Q: What surface of the target does the binder cover?

A: A mostly helical face of a DUF4145 domain-containing protein from Staphylococcaceae, where hydrophobic side chains mix with polar and charged ones. The binder, a 76-residue minibinder, lays two helices across it. Every structure here is modelled, and every verdict on binding is a prediction, not a measurement.

Q: These are the sequences we begin with.

Target: MDNEKPMPETLFEYPSEIDKISKEFNNIITQSSNAEDLGYDHLAGIGYRKAIEFLVKDYLIEFKNEDRDSISSKLLSQCIKSIDDERIQNLAKAASWIGNDETHYIRKHIDKDIQDLKSFLHTLTSLVSFEIQISKAEDFINNN

Starting binder: SSASASAATRAELLEAMIDLPSRILDAFANGSGFEAIDELLDEFSKAVNRYEAIMDDDDDDDDDDDDADKKKKKSS

The two are predicted to dock like this:
Amino acid sequence: MDNEKPMPETLFEYPSEIDKISKEFNNIITQSSNAEDLGYDHLAGIGYRKAIEFLVKDYLIEFKNEDRDSISSKLLSQCIKSIDDERIQNLAKAASWIGNDETHYIRKHIDKDIQDLKSFLHTLTSLVSFEIQISKAEDFINNN
Amino acid sequence: SSASASAATRAELLEAMIDLPSRILDAFANGSGFEAIDELLDEFSKAVNRYEAIMDDDDDDDDDDDDADKKKKKSS
Repeated sequence: MDNEKPMPETLFEYPSEIDKISKEFNNIITQSSNAEDLGYDHLAGIGYRKAIEFLVKDYLIEFKNEDRDSISSKLLSQCIKSIDDERIQNLAKAASWIGNDETHYIRKHIDKDIQDLKSFLHTLTSLVSFEIQISKAEDFINNN
Repeated sequence: SSASASAATRAELLEAMIDLPSRILDAFANGSGFEAIDELLDEFSKAVNRYEAIMDDDDDDDDDDDDADKKKKKSS
């Protein structure tokens, strides 16, 4: 048993490219997964929602080179609108709505709410990683 | 056909927005082609846009129920 770091039993895995643009995403995902394992579902949900915010803001700042002060001062919804890939934008938008509150009676279970947030995060990190990989390929062509 | 139909439309859109991310991940895991993934992303975007329109125009809850834009058979 490795207790050096409180690693969750249900690891939330995501493409390693995300760590290069957002350390805060890694930290909050780990904390959220630990809270979920302990049955602190409300805290886990808050953490997974915060992970969306870190991912969106750090993507804009670190990958898209947007101005940090401008991004830091904006509402998350405004930052999401700055995402130029409509598919990434719509994933982030829907994720922010799903975690906002119980958005409808169809969401009767807190653990299902958490699983929906995690599904959005997995998809969002996959699409962001895909864009980063495309950018690397373009940089390779342009530098060689 | 009434308020019940309007509530069903909102619930259906919300359910699609919740379910489609998992289906997209499954498509990645199954080695589906990018065309199939793009179609799922397009369906997701449509659901998001429609849901957002209902929320924004829900001033009096009286109109966009009609799907005046494009009422399409859903591929299942």

Each candidate is compared with the parent sequence, meaning the best design so far. Binder Ala7, in the first helix, has no lasting contact with the target. Is the A7Y candidate predicted to bind more weakly or more strongly?

A: Probably neither; the predictions are roughly equal. The tyrosine finds no stable partner either, so its larger ring seems to add nothing. The parent stays.

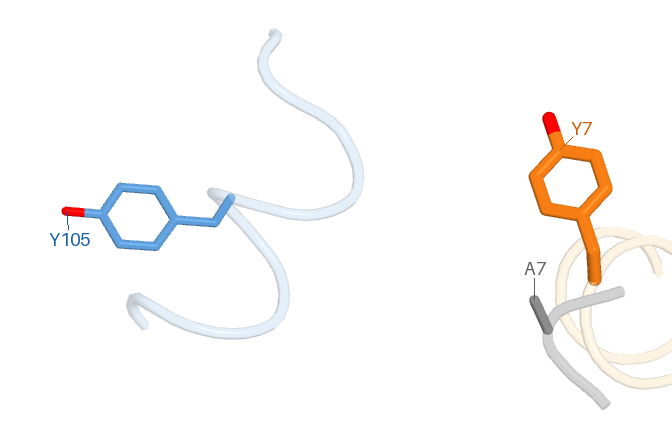
A7Y near target Tyr105, with the old side chain in gray, the new one in orange and target residues in blue. Dashes in these pictures mark polar contacts in a single prediction; the description keeps to bonds found in a majority of the models.

Q: Binder Asp38, in the second helix, forms a salt bridge with target Arg87. After D38L, how well is the design expected to bind?

A: About as well as before, by prediction. Leucine gives up the bridge and makes no regular contact in its place, suggesting that this charge pair contributes little. Asp38 is kept.

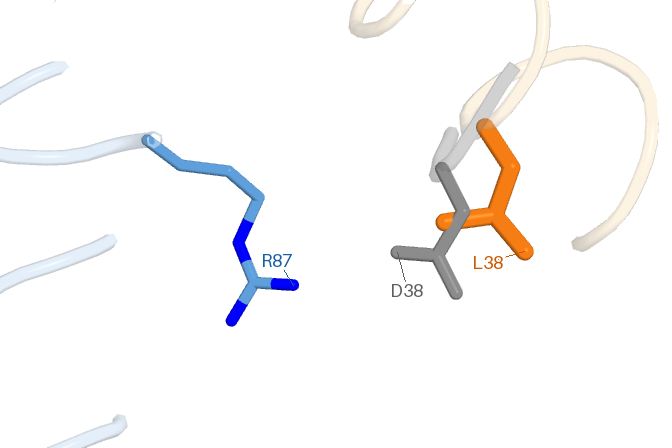
D38L beside target Arg87.

Q: Binder Ile24, in the first helix, rests against target Thr123. Is I24M harmful or helpful?

A: Neither, the modelling suggests. Methionine only grazes Thr123. Elsewhere, binder Ile18 gains contact with target Phe120, while hydrogen bonds to target Ser119 and Thr123 drop out. Such shifts may cancel, and the parent is unchanged.

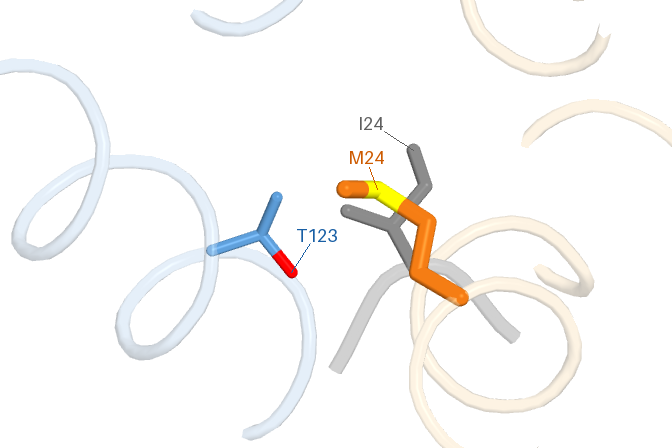
I24M beside target Thr123.

Q: Binder Val48, in the second helix, lies against target Asn90 and Trp97. Would V48S weaken or strengthen predicted binding?

A: Weaken it, most likely. The candidate has no reliably predicted placement on the target, so its contacts cannot be read. A small polar serine presumably covers the tryptophan ring less well than valine's methyl groups do. Val48 stays.

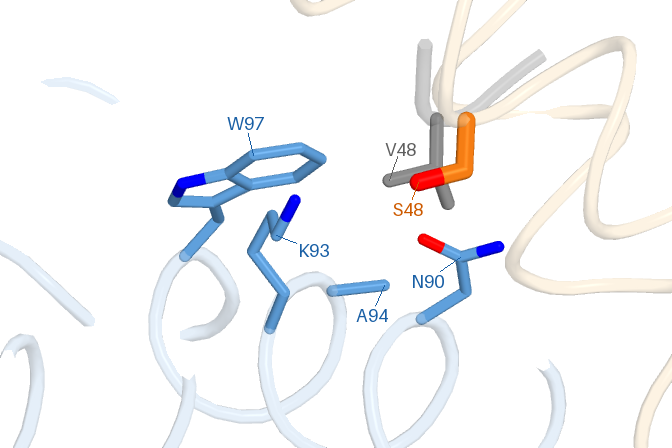
V48S among target Asn90, Lys93, Ala94 and Trp97.

Q: Binder Ala53, also in the second helix, makes no consistent target contact. How does the design fare after A53E?

A: Predicted binding is about the same. The glutamate is also out of contact, so its charge probably has little to act on. It is not adopted.

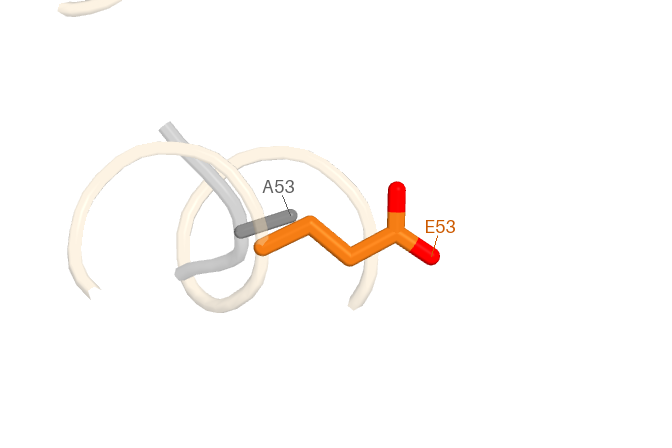
A53E, with no target residue near enough to draw.

Q: Binder Tyr51, in the second helix, touches target Trp97, while binder Asp62 sits in a loop without a regular partner. Is Y51W+D62Q harmful or helpful?

A: Helpful, according to the prediction, and this becomes the parent sequence. Trp51 keeps Trp97 and also reaches target Thr103, while Gln62 remains unengaged. Binder Leu14 picks up target Arg107, and binder Leu41 loses target Leu127. The broader indole ring is a plausible explanation, but the substitutions come together, so neither can take the credit alone.

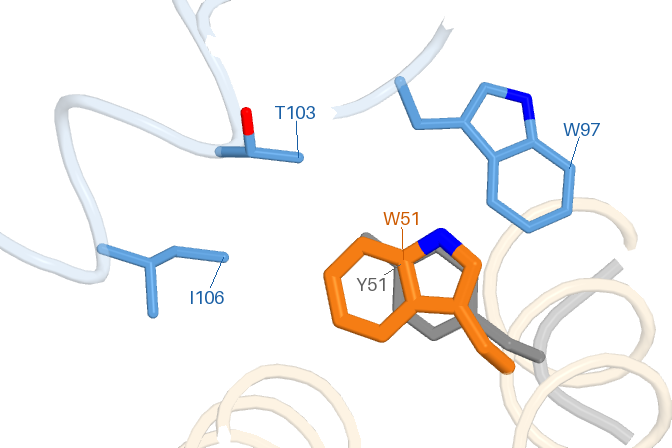
Y51W with target Trp97, Thr103 and Ile106.

Q: In that parent, binder Glu15 of the first helix has a salt bridge to target Arg107. Is the E15W candidate expected to bind more weakly or more strongly?

A: More weakly, the prediction says. Tryptophan cannot pair with the positive charge and settles on nothing else. Binder Leu41 and Trp51 gain some packing, but apparently too little to offset the lost bridge. Glu15 is retained.

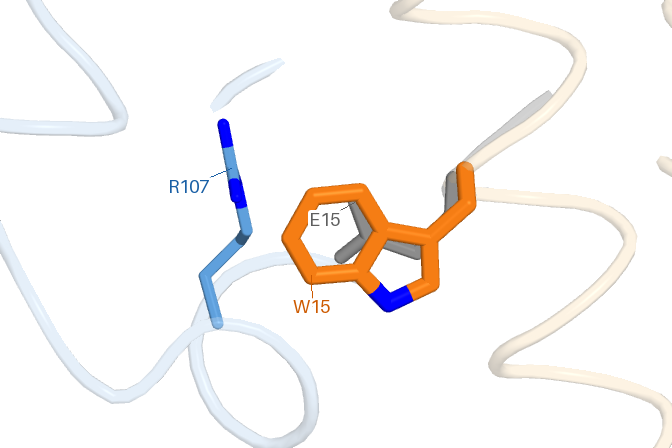
E15W beside target Arg107.

Q: Binder Ala11, in the first helix, just brushes target Ile106, and binder Ser75, in the tail, has no steady partner. What is modelled binding like after A11F+S75D?

A: It is expected to be poorer. Neither new side chain holds a target contact. Binder Trp51 also loses target Thr103, and binder Ser22 loses its hydrogen bond to target Ser119. The phenyl ring may nudge the helices out of position, though its effect cannot be separated from the added charge. Both are dropped.

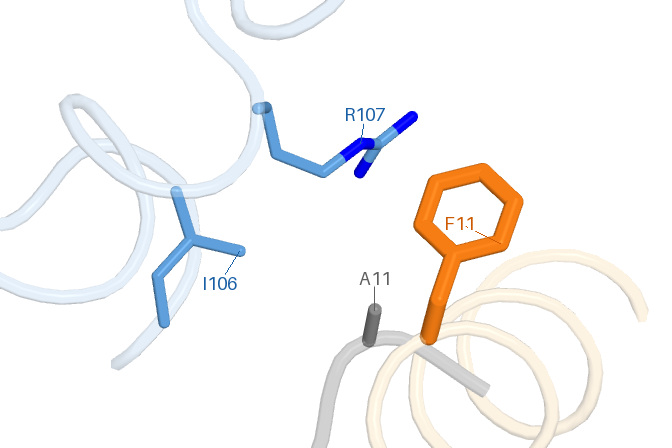
A11F near target Ile106 and Arg107.

Q: Binder Leu14, in the first helix, nestles against target Thr103, Ile106 and Arg107. Binder Val48 now meets target Asn90, Lys93 and Trp97. Does L14N+V48T hurt or help?

A: It is predicted to hurt badly, and the model gives no trustworthy arrangement of the complex. Both substitutions put polar groups where hydrocarbon was packing, which probably makes burial costly. That agrees with V48S, but the blame cannot be divided. The parent stands.

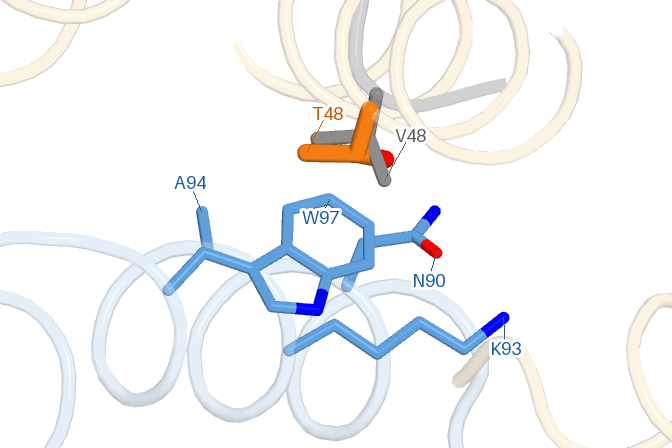
V48T, overlaid on the earlier design's pose, with target Asn90, Lys93, Ala94 and Trp97.

Q: Binder Pro21, in the first helix, fits against target Leu91 and Phe120, with a backbone hydrogen bond to target Thr123. Would computed binding be weaker or stronger with P21Y?

A: Much weaker, the prediction says, with no dependable binding geometry. The helix runs close to the target here, and a tyrosine ring probably has no room. The parent keeps its proline.

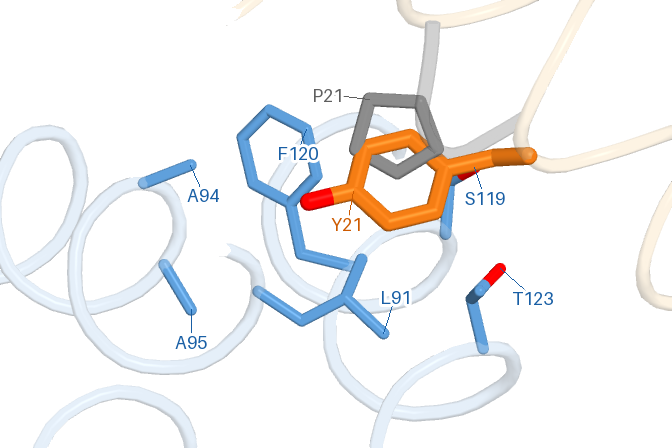
P21Y among target Leu91, Ala94, Ala95, Ser119, Phe120 and Thr123.

Q: Binder Phe44, in the second helix, sits among target Asn90, Leu91, Ala94 and Phe120, and binder Leu14 still lies by target Thr103, Ile106 and Arg107. After L14K+F44Y, how well is the design expected to bind?

A: Far less well, by prediction, and its position on the target is uncertain. Lysine would bring a positive charge close to Arg107, and tyrosine would push a hydroxyl into a largely hydrophobic hollow. Either or both could be responsible, and neither is carried forward.

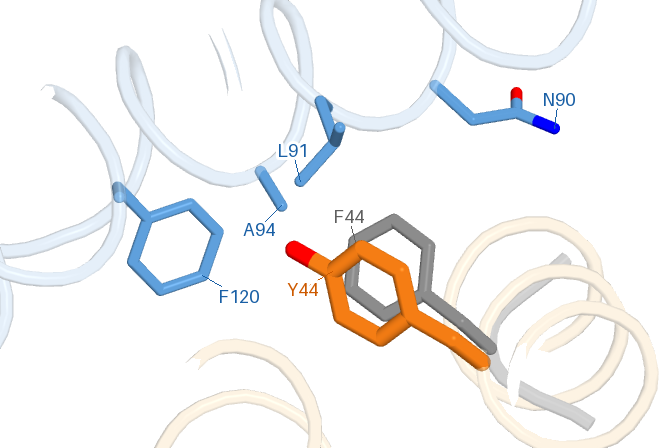
F44Y, overlaid on the earlier design's pose, with target Asn90, Leu91, Ala94 and Phe120.

Q: Back to binder Glu15 and its salt bridge with target Arg107. Is E15D harmful or helpful?

A: Harmful, as modelled. Aspartate has the same charge but is one methylene shorter, and it makes only glancing contact with Arg107. The bridge seems to need reach as well as charge, so glutamate stays.

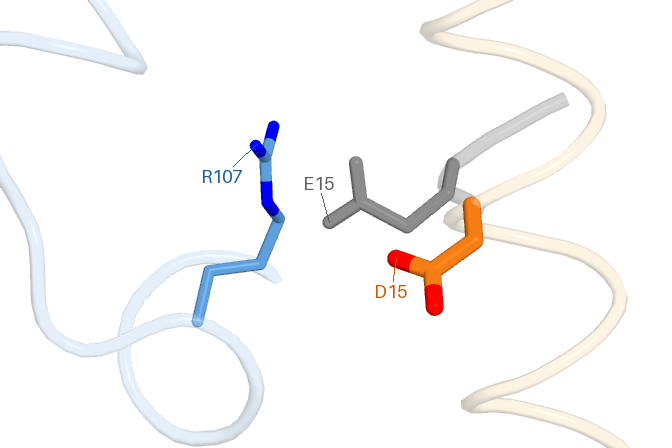
E15D beside target Arg107.

Q: With binder Ala11 skimming target Ile106 and binder Glu15 paired with target Arg107, would A11I+E15R weaken or strengthen modelled binding?

A: The prediction is far weaker binding, without a credible docked structure. Arginine would replace attraction to Arg107 with repulsion, which fits the other results at binder position 15. The bulkier isoleucine may contribute too. The parent remains.

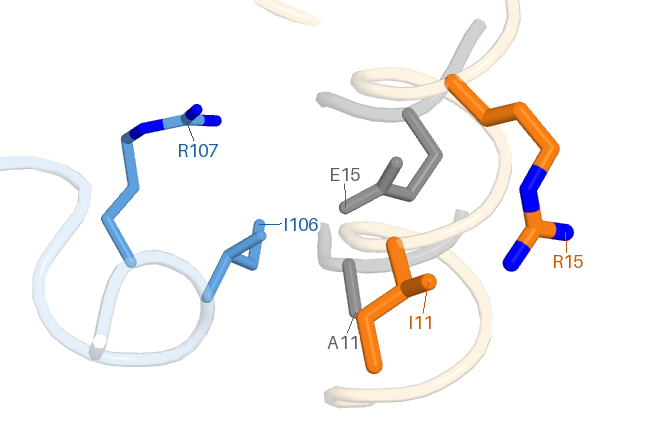
A11I+E15R near target Ile106 and Arg107.

Q: Binder Ile18, in the first helix, contacts target Ile98, Arg107 and Asp116. How well is the design predicted to bind after I18V?

A: Probably less well than before. In the model, valine keeps Asp116 but no longer reaches Ile98 or Arg107. Isoleucine's extra carbon seems to be needed to span this space, and Ile18 is kept.

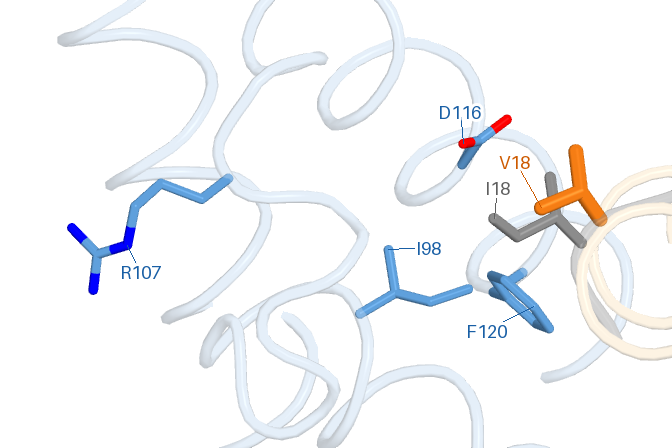
I18V with target Ile98, Arg107, Asp116 and Phe120.

Q: Binder Pro21 lies against target Leu91 and Phe120 and bonds through its backbone to target Thr123. Its neighbour Ser22 hydrogen-bonds to target Ser119. Is P21L+S22W harmful or helpful?

A: Very harmful, going by the prediction, and no convincing complex emerges. Both side chains grow where the helix approaches the target closely, so crowding is a likely cause, as with P21Y. Tryptophan also removes the serine hydroxyl. Their separate effects are unknown, and both are discarded.

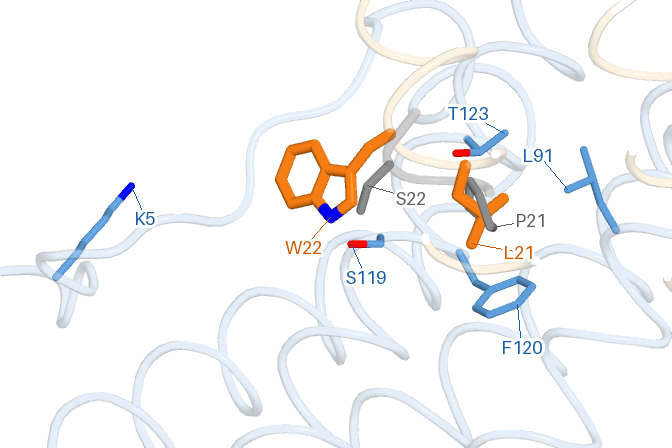
P21L+S22W with target Lys5, Leu91, Ser119, Phe120 and Thr123.

Q: Binder Leu41, in the second helix, leans on target Arg87. Is the L41F candidate predicted to bind more weakly or more strongly?

A: More strongly, as modelled. Phenylalanine keeps Arg87 and extends to target Leu127, a contact missing since Y51W+D62Q. Binder Ile18 gains target Phe120 and binder Trp51 gains target Ile106, although binder Ser22 loses its hydrogen bond. The larger ring probably fills hydrophobic space that leucine leaves open. This is now the parent sequence.

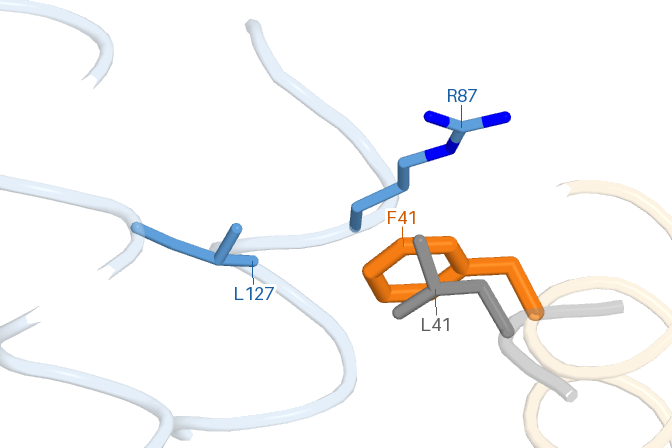
L41F with target Arg87 and Leu127.

Q: Binder Ala7 still has no persistent target contact in this parent. How well is the design expected to bind after A7Y?

A: About as well as before, the model indicates. Tyr7 again finds no lasting partner, and the small contact shifts elsewhere bring no clear benefit. Ala7 stays.

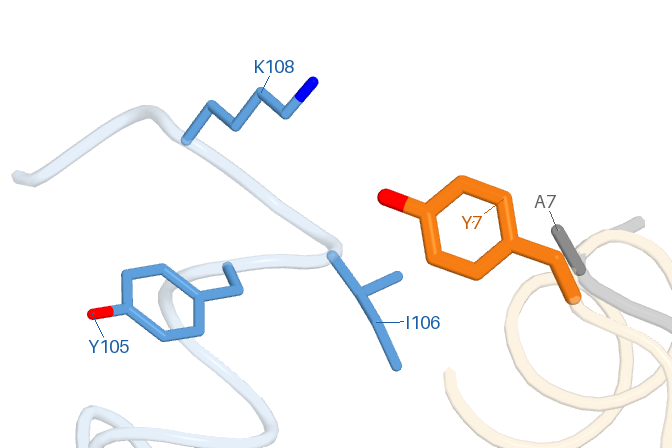
A7Y near target Tyr105, Ile106 and Lys108.

Q: Binder Trp51 now spans target Trp97, Thr103 and Ile106. Does W51F hurt or help?

A: It is expected to hurt. Phenylalanine retains only Trp97. Binder Leu14 also loses target Ile106 and Arg107, and the salt bridge from binder Glu15 disappears. The larger indole may both cover more target and help seat the first helix. Trp51 is kept.

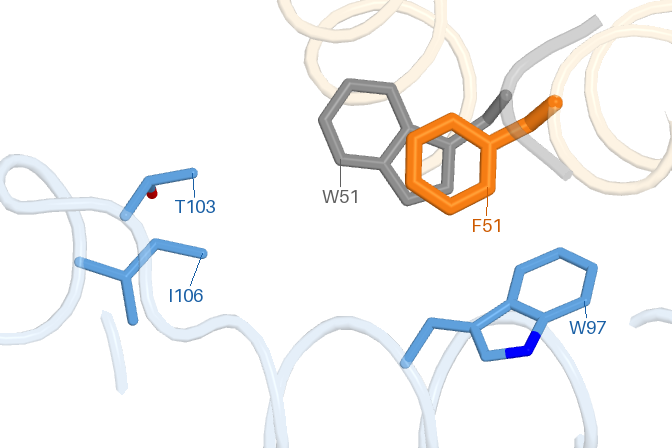
W51F with target Trp97, Thr103 and Ile106.

Q: Binder Pro21 now touches target Leu91, Phe120 and Thr123, with its backbone hydrogen bond to Thr123. Would computed binding be weaker or stronger with P21S?

A: Stronger, according to the prediction, and it becomes the parent sequence. Serine gives up Leu91 but keeps Phe120 and the backbone bond, and adds a side-chain hydrogen bond to Thr123. Binder Ser22 regains its bond to target Ser119 and binder Met17 meets target Phe120, though binder Trp51 loses target Ile106 and binder Glu15 comes near the like-charged target Asp116. Serine probably suits a tight spot beside a threonine hydroxyl, and removing proline may also ease strain in the helix.

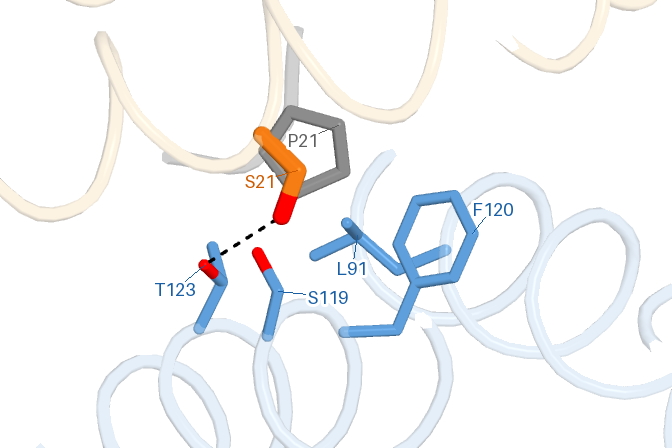
P21S with target Leu91, Ser119, Phe120 and Thr123.

Q: Which design is best overall?

A: The one carrying P21S+L41F+Y51W+D62Q. It is predicted to bind far better than the starting design, and its interface is modelled with confidence.

Final binder: SSASASAATRAELLEAMIDLSSRILDAFANGSGFEAIDELFDEFSKAVNRWEAIMDDDDDDQDDDDDADKKKKKSS

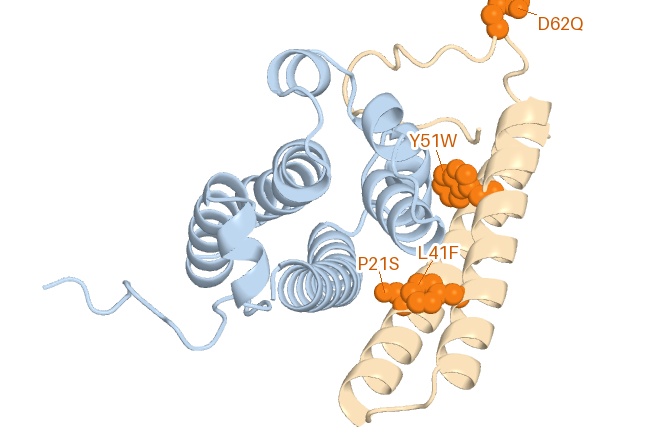
The whole final complex, with the target in pale blue, the binder in pale orange and side chains that differ from the start as orange spheres.

Q: What does this target want from a binder?

A: The predictions favor hydrophobic cover over target Leu91, Trp97, Phe120 and Leu127. On the binder's second helix, that means Phe41 against target Arg87, Leu91 and Leu127, Phe44 in the hollow by target Ala94 and Phe120, and Val48 and Trp51 on target Trp97. On the first helix, binder Leu14, Met17 and Ile18 all meet target Phe120 in the final model. The case for Leu14 and Phe44 rests on paired substitutions, and Met17 is never varied.

They also favor well-placed polar groups. Binder position 15 suits an acid as long as glutamate, which in the final model pairs with target Arg107 and Lys112. Binder position 21 suits a small hydrogen-bonding residue facing target Thr123, with binder Ser22 alongside bonding to target Ser119.

On the binder, the predictions argue against bulk at position 21, smaller side chains at 18 and 51, polar replacements at 48 and perhaps 14, and shortening or removing the acid at 15. Larger residues at 11 appear only in poorer paired candidates, so they remain suspect. The substitutions tried at 7, 24, 38 and 53 make little predicted difference.